Scientist: The target is a cupin domain-containing protein from an Actinomycetes bacterium: MTSYRLVDAADFEGRRKPVARELGARAVKLNQFDSQPGQGGHEHDERESGQEEVYVALRGSGVLRVDGEEVPLEPGRYVLVEPEATRQVVAGPEGLSYAVVGAVVESGS

The starting nanobody, numbered sequentially along its chain, is: QVQLAESGGGLVQAGGSLRLSCAASGRTSTLVVMGWFRQAPGKERDFVAGILVGSPLKYYADSVKGRFTITRDNYKNTLYLQMDSLKPEDTAVYYCKGWRVIDEDGDTDDVWGQGTLVTVSS

Predicted starting complex, target first:
């Protein structure tokens, strides 16, 4: 028994890499996405889950659309998105590898 | 279907300027990304500049920042590349590329133009 577990991005197939699920994380959500140019997720919010999310670009560039506002997403930039905000990521012309880290916002803390 | 046609290439002296055009036709409403790539002899196609359609965001390779400007005329469905302060190392065939949405999951595929030659003499 060890106090840590690891996976590599290469261990996953496809665009969406459910890293936290594969690691068995109980409190933190983490997904990596490797998107081709113009590829993006659906526009959505996290109102039902109650999760805040931090978007992190790993390689390439693109845009994070939040409530209709476009926020450039590139390595070295970090964007916190509140659960109720409508968001969508779209990969730019060189593609975009990015991670989304999420956790439930606890009330009364 | 989407077709892309480039024009505006030619021979120019170092320090000079050229403007490339890429006219898009067909089902252009499916285009979500457009850009320019270039291929020097014996090399792979390299990214030069690109845009997300419907967005003010523009992307440039480090080697062309400050010298090249990408723009799009939404009414004409034409992508432009203004190339200023040209150097001999900019000599290449320049290709227009588009990515179009192919399904409701947001998957895309690409389409290329035929290319236009730019030669920069020293």
């Amino acid at each position: 028994m060890t106090s840590y577990r690891l996976v590599d991005a290469a261990d996953f197939e496809g665009r969406r890499k459910p890293v936290a699920r594969e690691l068995g994380a109980r409190a933190v959500k983490l997904n990596q996405f490797d998107s081709q140019p113009g590829q993006g997720g659906h526009e959505h919010d996290e109102r039902e889950s109650g999760q805040e999310e931090v978007y992190v670009a790993l390689r390439g560039s693109g845009v994070l659309r939040v409530d209709g506002e476009e926020v450039p997403l590139e390595p070295g930039r970090y964007v916190l998105v509140e659960p109720e905000a409508t968001r969508q990521v779209v990969a730019g012309p060189e593609g975009l590898s990015y991670a989304v880290v999420g956790a439930v916002v606890e009330s009364g803390s | 279907q989407v077709q892309l046609a480039e024009s505006g290439g030619g021979l120019v002296q170092a320090g000079g300027s050229l403007r490339l055009s890429c006219a898009a036709s067909g089902r252009t409403s499916t285009l979500v990304v457009m850009g320019w790539f270039r291929q020097a002899p014996g090399k792979e196609r390299d990214f030069v500049a690109g845009i997300l359609v419907g967005s003010p965001l523009k992307y440039y390779a480090d080697s062309v920042k400050g010298r090249f400007t990408i723009t799009r005329d939404n009414y004409k469905n034409t992508l432009y590349l203004q190339m200023d302060s040209l150097k001999p190392e900019d000599t290449a065939v320049y290709y227009c590329k588009g990515w179009r949405v192919i399904d409701e999951d947001g998957d895309t595929d690409d389409v290329w133009g035929q290319g236009t030659l730019v030669t920069v003499s020293s």

Colleague: The structures and outcomes here are computed predictions, and none has been verified by measurement.

Scientist: In the binder's CDR2, L52 rests against the target's V63, V90 and G92, while D107 in CDR3 hydrogen-bonds to target Q39. What happens to binding in the L52E/D107E variant?

Colleague: It likely drops sharply, and no reliable bound structure emerges. Burying a charge against valines is a plausible cause, though the effects of the two mutations can't be separated.

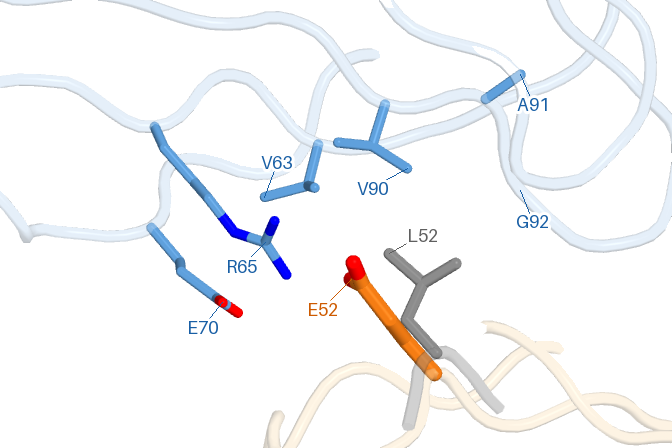
L52E overlaid on the earlier pose near V63, V90 and G92, with the old side chain gray, the new one orange and target residues blue. Each close-up shows one of several predicted models, with close polar atoms joined by dashes; some don't hold up in repeat predictions, and the text doesn't count them.

Scientist: Binder S55 hydrogen-bonds to target E70. Y59, also in CDR2, touches target S61 and P93 and bonds to the G62 backbone. How should S55K/Y59Q rank against the baseline, our best design so far?

Colleague: Below it, by prediction. K55 forms a salt bridge with E70 but sits near the target's positive R65. Q59 bonds to S61 and the E94 backbone instead of G62. Charge repulsion or the altered packing could outweigh the new bridge.

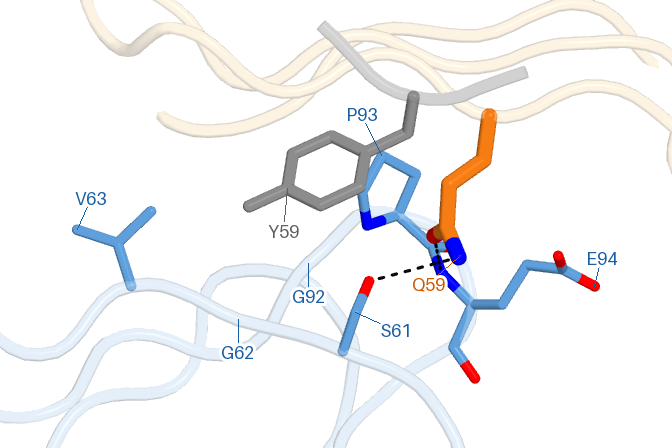
Y59Q beside target S61, G62, P93 and E94.

Scientist: The binder's V53, in CDR2, only grazes target R65. Does V53E bind less well than the baseline?

Colleague: Yes, it is expected to. The glutamate also only grazes R65, so the opposite charges never form a salt bridge. The contacts don't explain the loss.

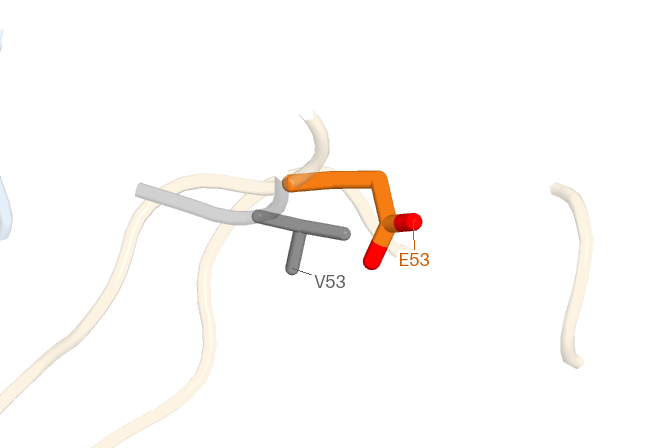
V53E, with no target residue close enough to draw.

Scientist: In CDR1, binder V32 lies against target G38. How does V32L compare with the baseline?

Colleague: It probably underperforms, and its position on the target becomes uncertain. Packing against glycine means approaching the backbone closely, which may leave no room for a longer side chain.

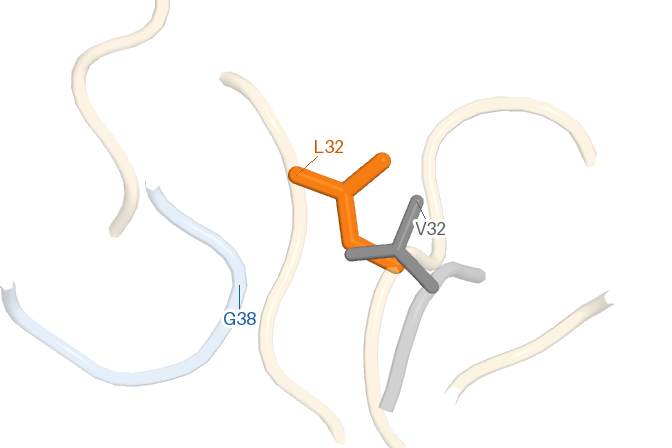
V32L next to target G38.

Scientist: Back to binder Y59, with its contacts to target S61, G62 and P93. Does Y59K reduce affinity?

Colleague: No, predicted affinity is about steady, so we keep the baseline. K59 lies against target E94, while binder L57 moves from V63 and P72 to S61, G62 and P93. That shift may compensate for the missing ring.

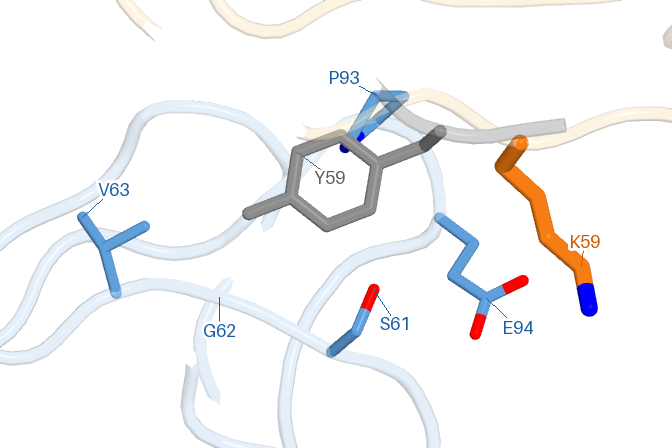
Y59K near target S61, G62, P93 and E94.

Scientist: L57 itself, in the binder's CDR2, normally covers target V63 and P72. What happens to binding with L57R?

Colleague: It likely stays put, and the baseline stands. R57 keeps only P72, and binder Y59 and W99 lose their contacts with target G62 and P93, respectively. Arginine's hydrocarbon stem may partly stand in for leucine.

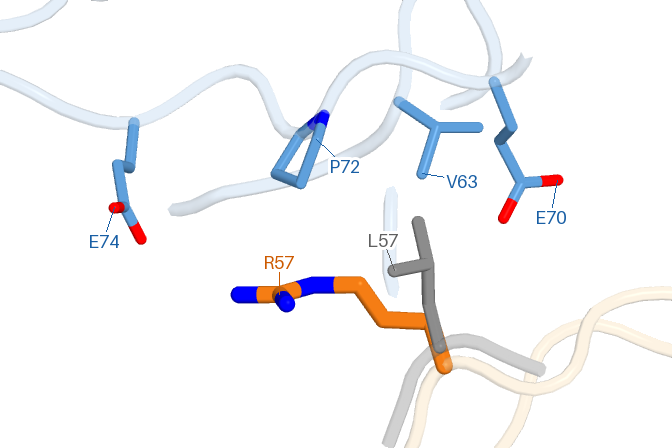
L57R among target V63, E70, P72 and E74.

Scientist: W99, in the binder's CDR3, sits against target P37 and P93. Where should W99L rank?

Colleague: Far below the baseline in the predictions, with no dependable complex. Aromatic rings pack well against prolines, and leucine is probably too small to span this pair.

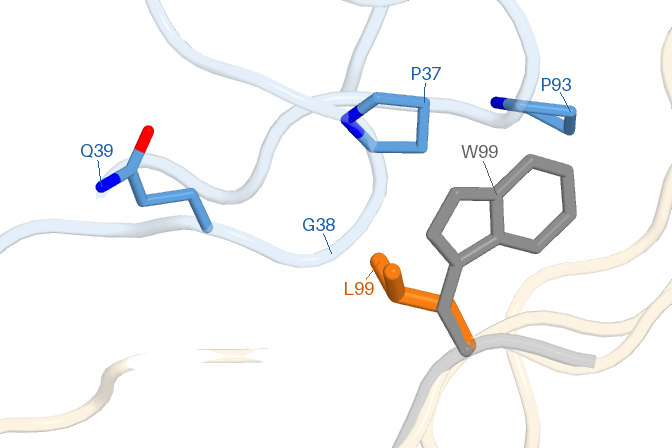
W99L overlaid on the earlier pose, near target P37, G38 and P93.

Scientist: Take binder L52 alone, on target V63, V90 and G92. Does L52I bind less well?

Colleague: No, it is predicted to bind better, and it becomes the baseline. I52 touches the same residues, and binder P56 now meets target E70. Isoleucine branches closer to the backbone, which may fit this hydrophobic patch better or settle the loop.

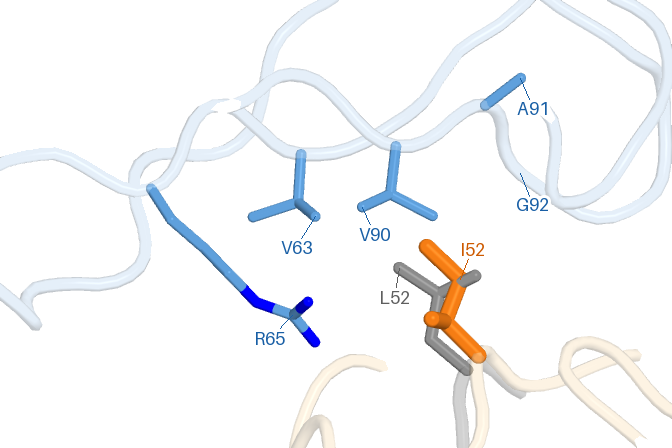
L52I facing target V63, V90 and G92.

Scientist: With binder I52 on that patch and L57 on target V63 and P72, how does I52M/L57Q compare?

Colleague: It probably underperforms the baseline by a wide margin. Both new residues keep their predecessors' partners, and only the contact between binder P56 and target E70 disappears. Flexible methionine or polar glutamine may fit less snugly, but the contacts hardly account for so large a drop.

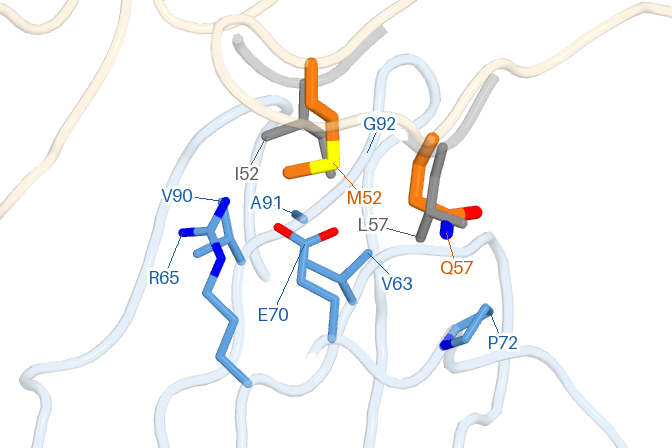
I52M/L57Q around target V63, P72, V90 and G92.

Scientist: Does I52F, replacing the binder's isoleucine against target V63, V90 and G92, reduce affinity?

Colleague: Yes, computed affinity falls steeply, and no convincing binding mode remains. The rigid ring is presumably too bulky, which suggests that shape matters here as well as hydrophobicity.

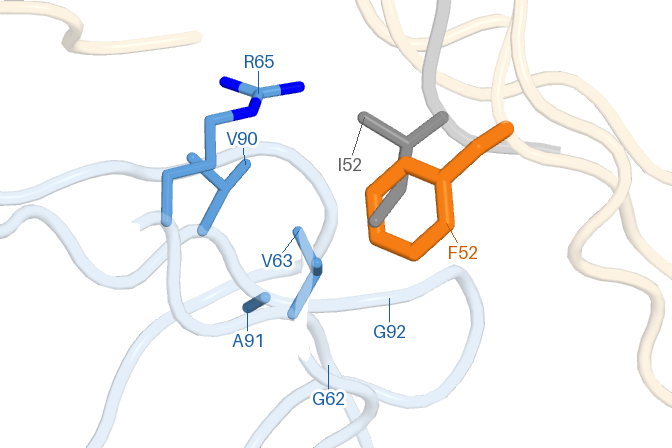
I52F beside target V63, R65, V90 and G92.

Scientist: Binder Y59 contacts target S61, G62 and P93, and T108 in CDR3 hydrogen-bonds to the target's P37 backbone. What happens to binding with Y59E/T108K?

Colleague: It likely goes down. E59 bonds to S61 and the E94 backbone, but brings its negative charge close to E94's. K108 gives up the P37 bond and rests on target Q36. Repulsion would fit with lysine being tolerated at 59, though either mutation could be responsible.

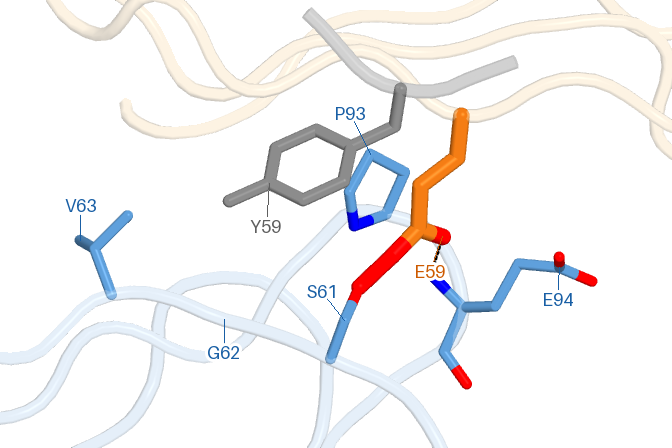
Y59E near target S61, P93 and E94.

Scientist: Binder I52 occupies the target's V63 and V90 patch, and D107 now only brushes target Q39. How should I52K/D107N rank?

Colleague: The prediction puts it far below the baseline, without a trustworthy bound arrangement. With D107 contributing so little contact, I suspect the lysine: a charge of either sign seems ill-suited to that patch. Neither mutation is isolated, however.

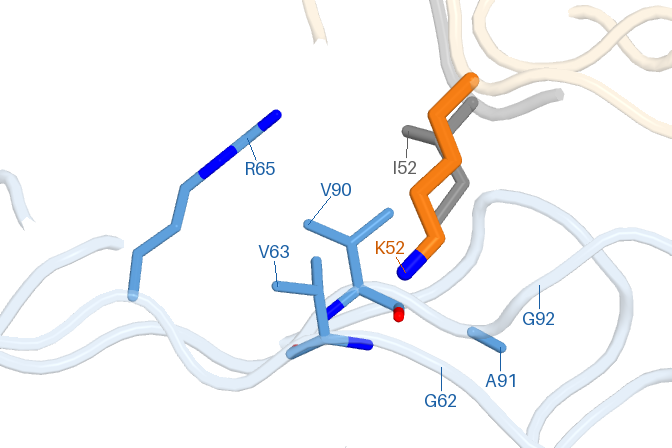
I52K overlaid on the earlier pose, near target V63, R65 and V90.

Scientist: In the binder's CDR1, V33 touches target P37 and P93. Does V33I bind less well?

Colleague: Yes, much less well, according to the prediction. Yet I33 adds contacts with target G38 and G92, and the backbone of binder V53 gains a hydrogen bond to target R65. Those gains don't explain the result, though the extra methyl group may crowd a tight spot.

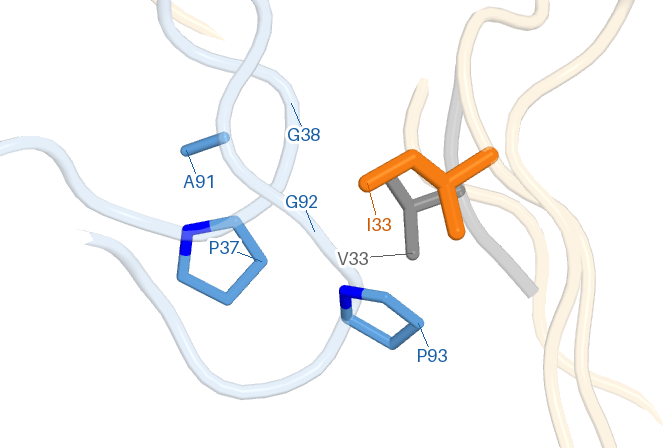
V33I among target P37, G38, G92 and P93.

Scientist: Returning to binder W99, across target P37 and P93, how does W99M compare with the baseline?

Colleague: It probably does far worse, and its placement on the target is unresolved. Methionine is long and hydrophobic but, like leucine, lacks the broad flat face these prolines seem to need.

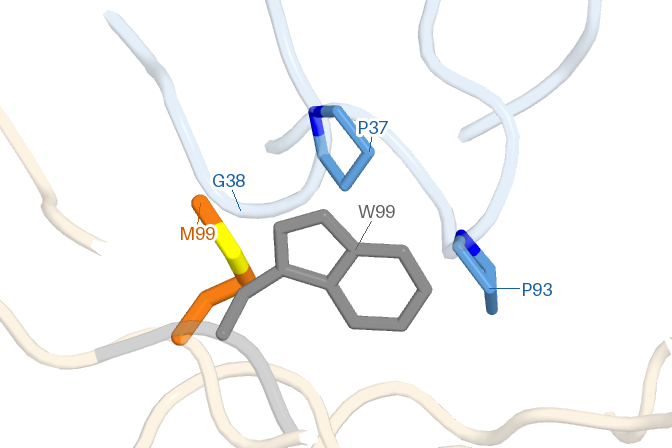
W99M near target P37, G38 and P93.

Scientist: E104, in the binder's CDR3, has no consistent contact with the target. Does E104P reduce affinity?

Colleague: No, predicted affinity rises, and this variant becomes the baseline. P104 nestles against target G41 and H42, with backbone-to-backbone hydrogen bonding to G40 and G41. Binder D105 also gains a bond to H42. Proline restricts the backbone, so it may hold CDR3 in a shape that matches this target loop.

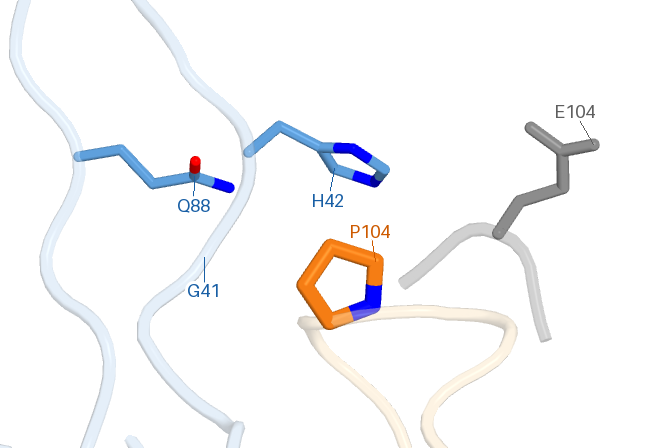
E104P near target G41, H42 and Q88, with the old binder overlaid on the new pose.

Scientist: In this baseline, binder T108 leans on target Q39. What happens to binding with T108Q?

Colleague: It likely stays about the same, so we keep threonine. Q108 instead packs against target Q36 and hydrogen-bonds to it. Trading one polar neighbor for another seems to bring no net gain.

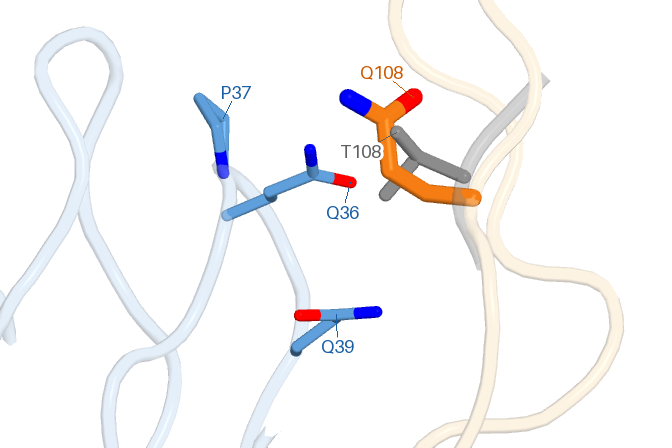
T108Q beside target Q36, P37 and Q39.

Scientist: In the binder's CDR2, G54 makes only glancing contact with target R65, and P56 rests on target E70. How should G54D/P56T rank?

Colleague: Above the baseline, by prediction, so both mutations are kept. D54 forms a salt bridge with R65 and bonds to it through its backbone. T56 hydrogen-bonds to E70 through both its side chain and its backbone, which as proline had no NH to offer. Both look complementary to these charged residues, but neither can be credited alone.

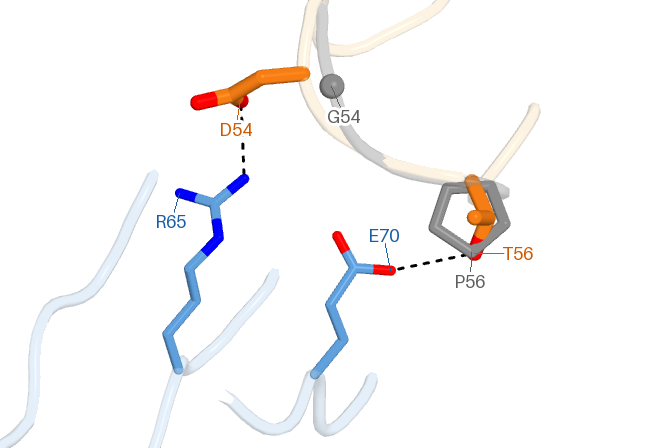
G54D/P56T facing target R65 and E70.

Scientist: Binder W99 still spans target P37 and P93, and D103 in CDR3 hydrogen-bonds to target H42. Does W99L/D103Y bind less well?

Colleague: Yes, it is predicted to be far weaker. L99 reaches only P37, and Y103 finds no lasting partner. Binder I52, V101 and P104 also lose interactions with target V63, G38 and G41, respectively. W99L was damaging alone on the starting design, so it may be enough here, leaving the effect of D103Y unknown.

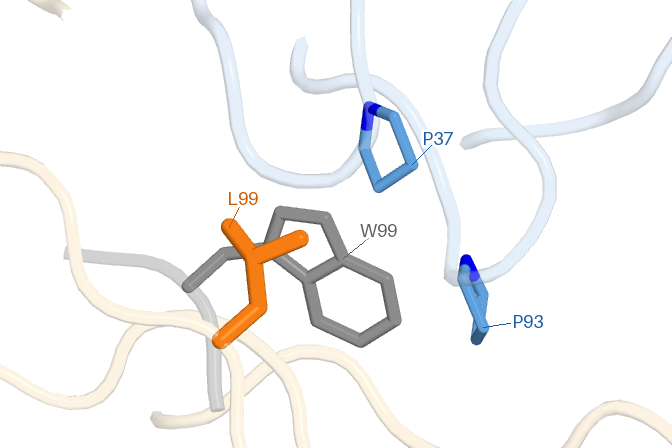
W99L beside target P37 and P93.

Scientist: Which design comes out best overall?

Colleague: The L52I/G54D/P56T/E104P variant, which has a confidently modelled interface and is predicted to bind far better than the starting nanobody. Its sequence is: QVQLAESGGGLVQAGGSLRLSCAASGRTSTLVVMGWFRQAPGKERDFVAGIIVDSTLKYYADSVKGRFTITRDNYKNTLYLQMDSLKPEDTAVYYCKGWRVIDPDGDTDDVWGQGTLVTVSS

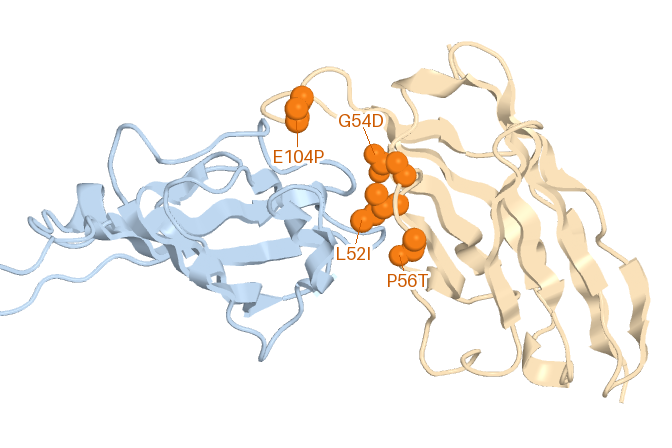
The final complex, with the target pale blue, the binder pale orange and side chains that differ from the start as orange spheres.

Scientist: So what does this target want from a binder?

Colleague: The predictions favor closely fitted hydrophobic side chains: isoleucine at binder position 52 against target V63, V90 and G92, tryptophan at 99 across P37 and P93, and small valines at 32 and 33 against G38 and those prolines. Framework F47 also rests on target P93 and E94, though no variant probes it.

Around that core, they favor aspartate at 54 together with threonine at 56, facing target R65 and E70. Proline is preferred at 104 against the target's G40 to H42 loop, where binder D103 and D105 bond to H42, and D105 also pairs with target R15. Positions 57, 59 and 108 allow some freedom, accepting arginine, lysine and glutamine, respectively, with no predicted gain.

The predictions argue against enlarging 32 or 33, swapping the ring at 99 for an aliphatic chain, and putting phenylalanine at 52 or glutamate at 53. Less certainly, because those mutations come in pairs, they discourage a charge at 52 and like charges beside target R65 or E94. Extra contacts alone are a poor guide, since side-chain shape and loop fit appear to matter more.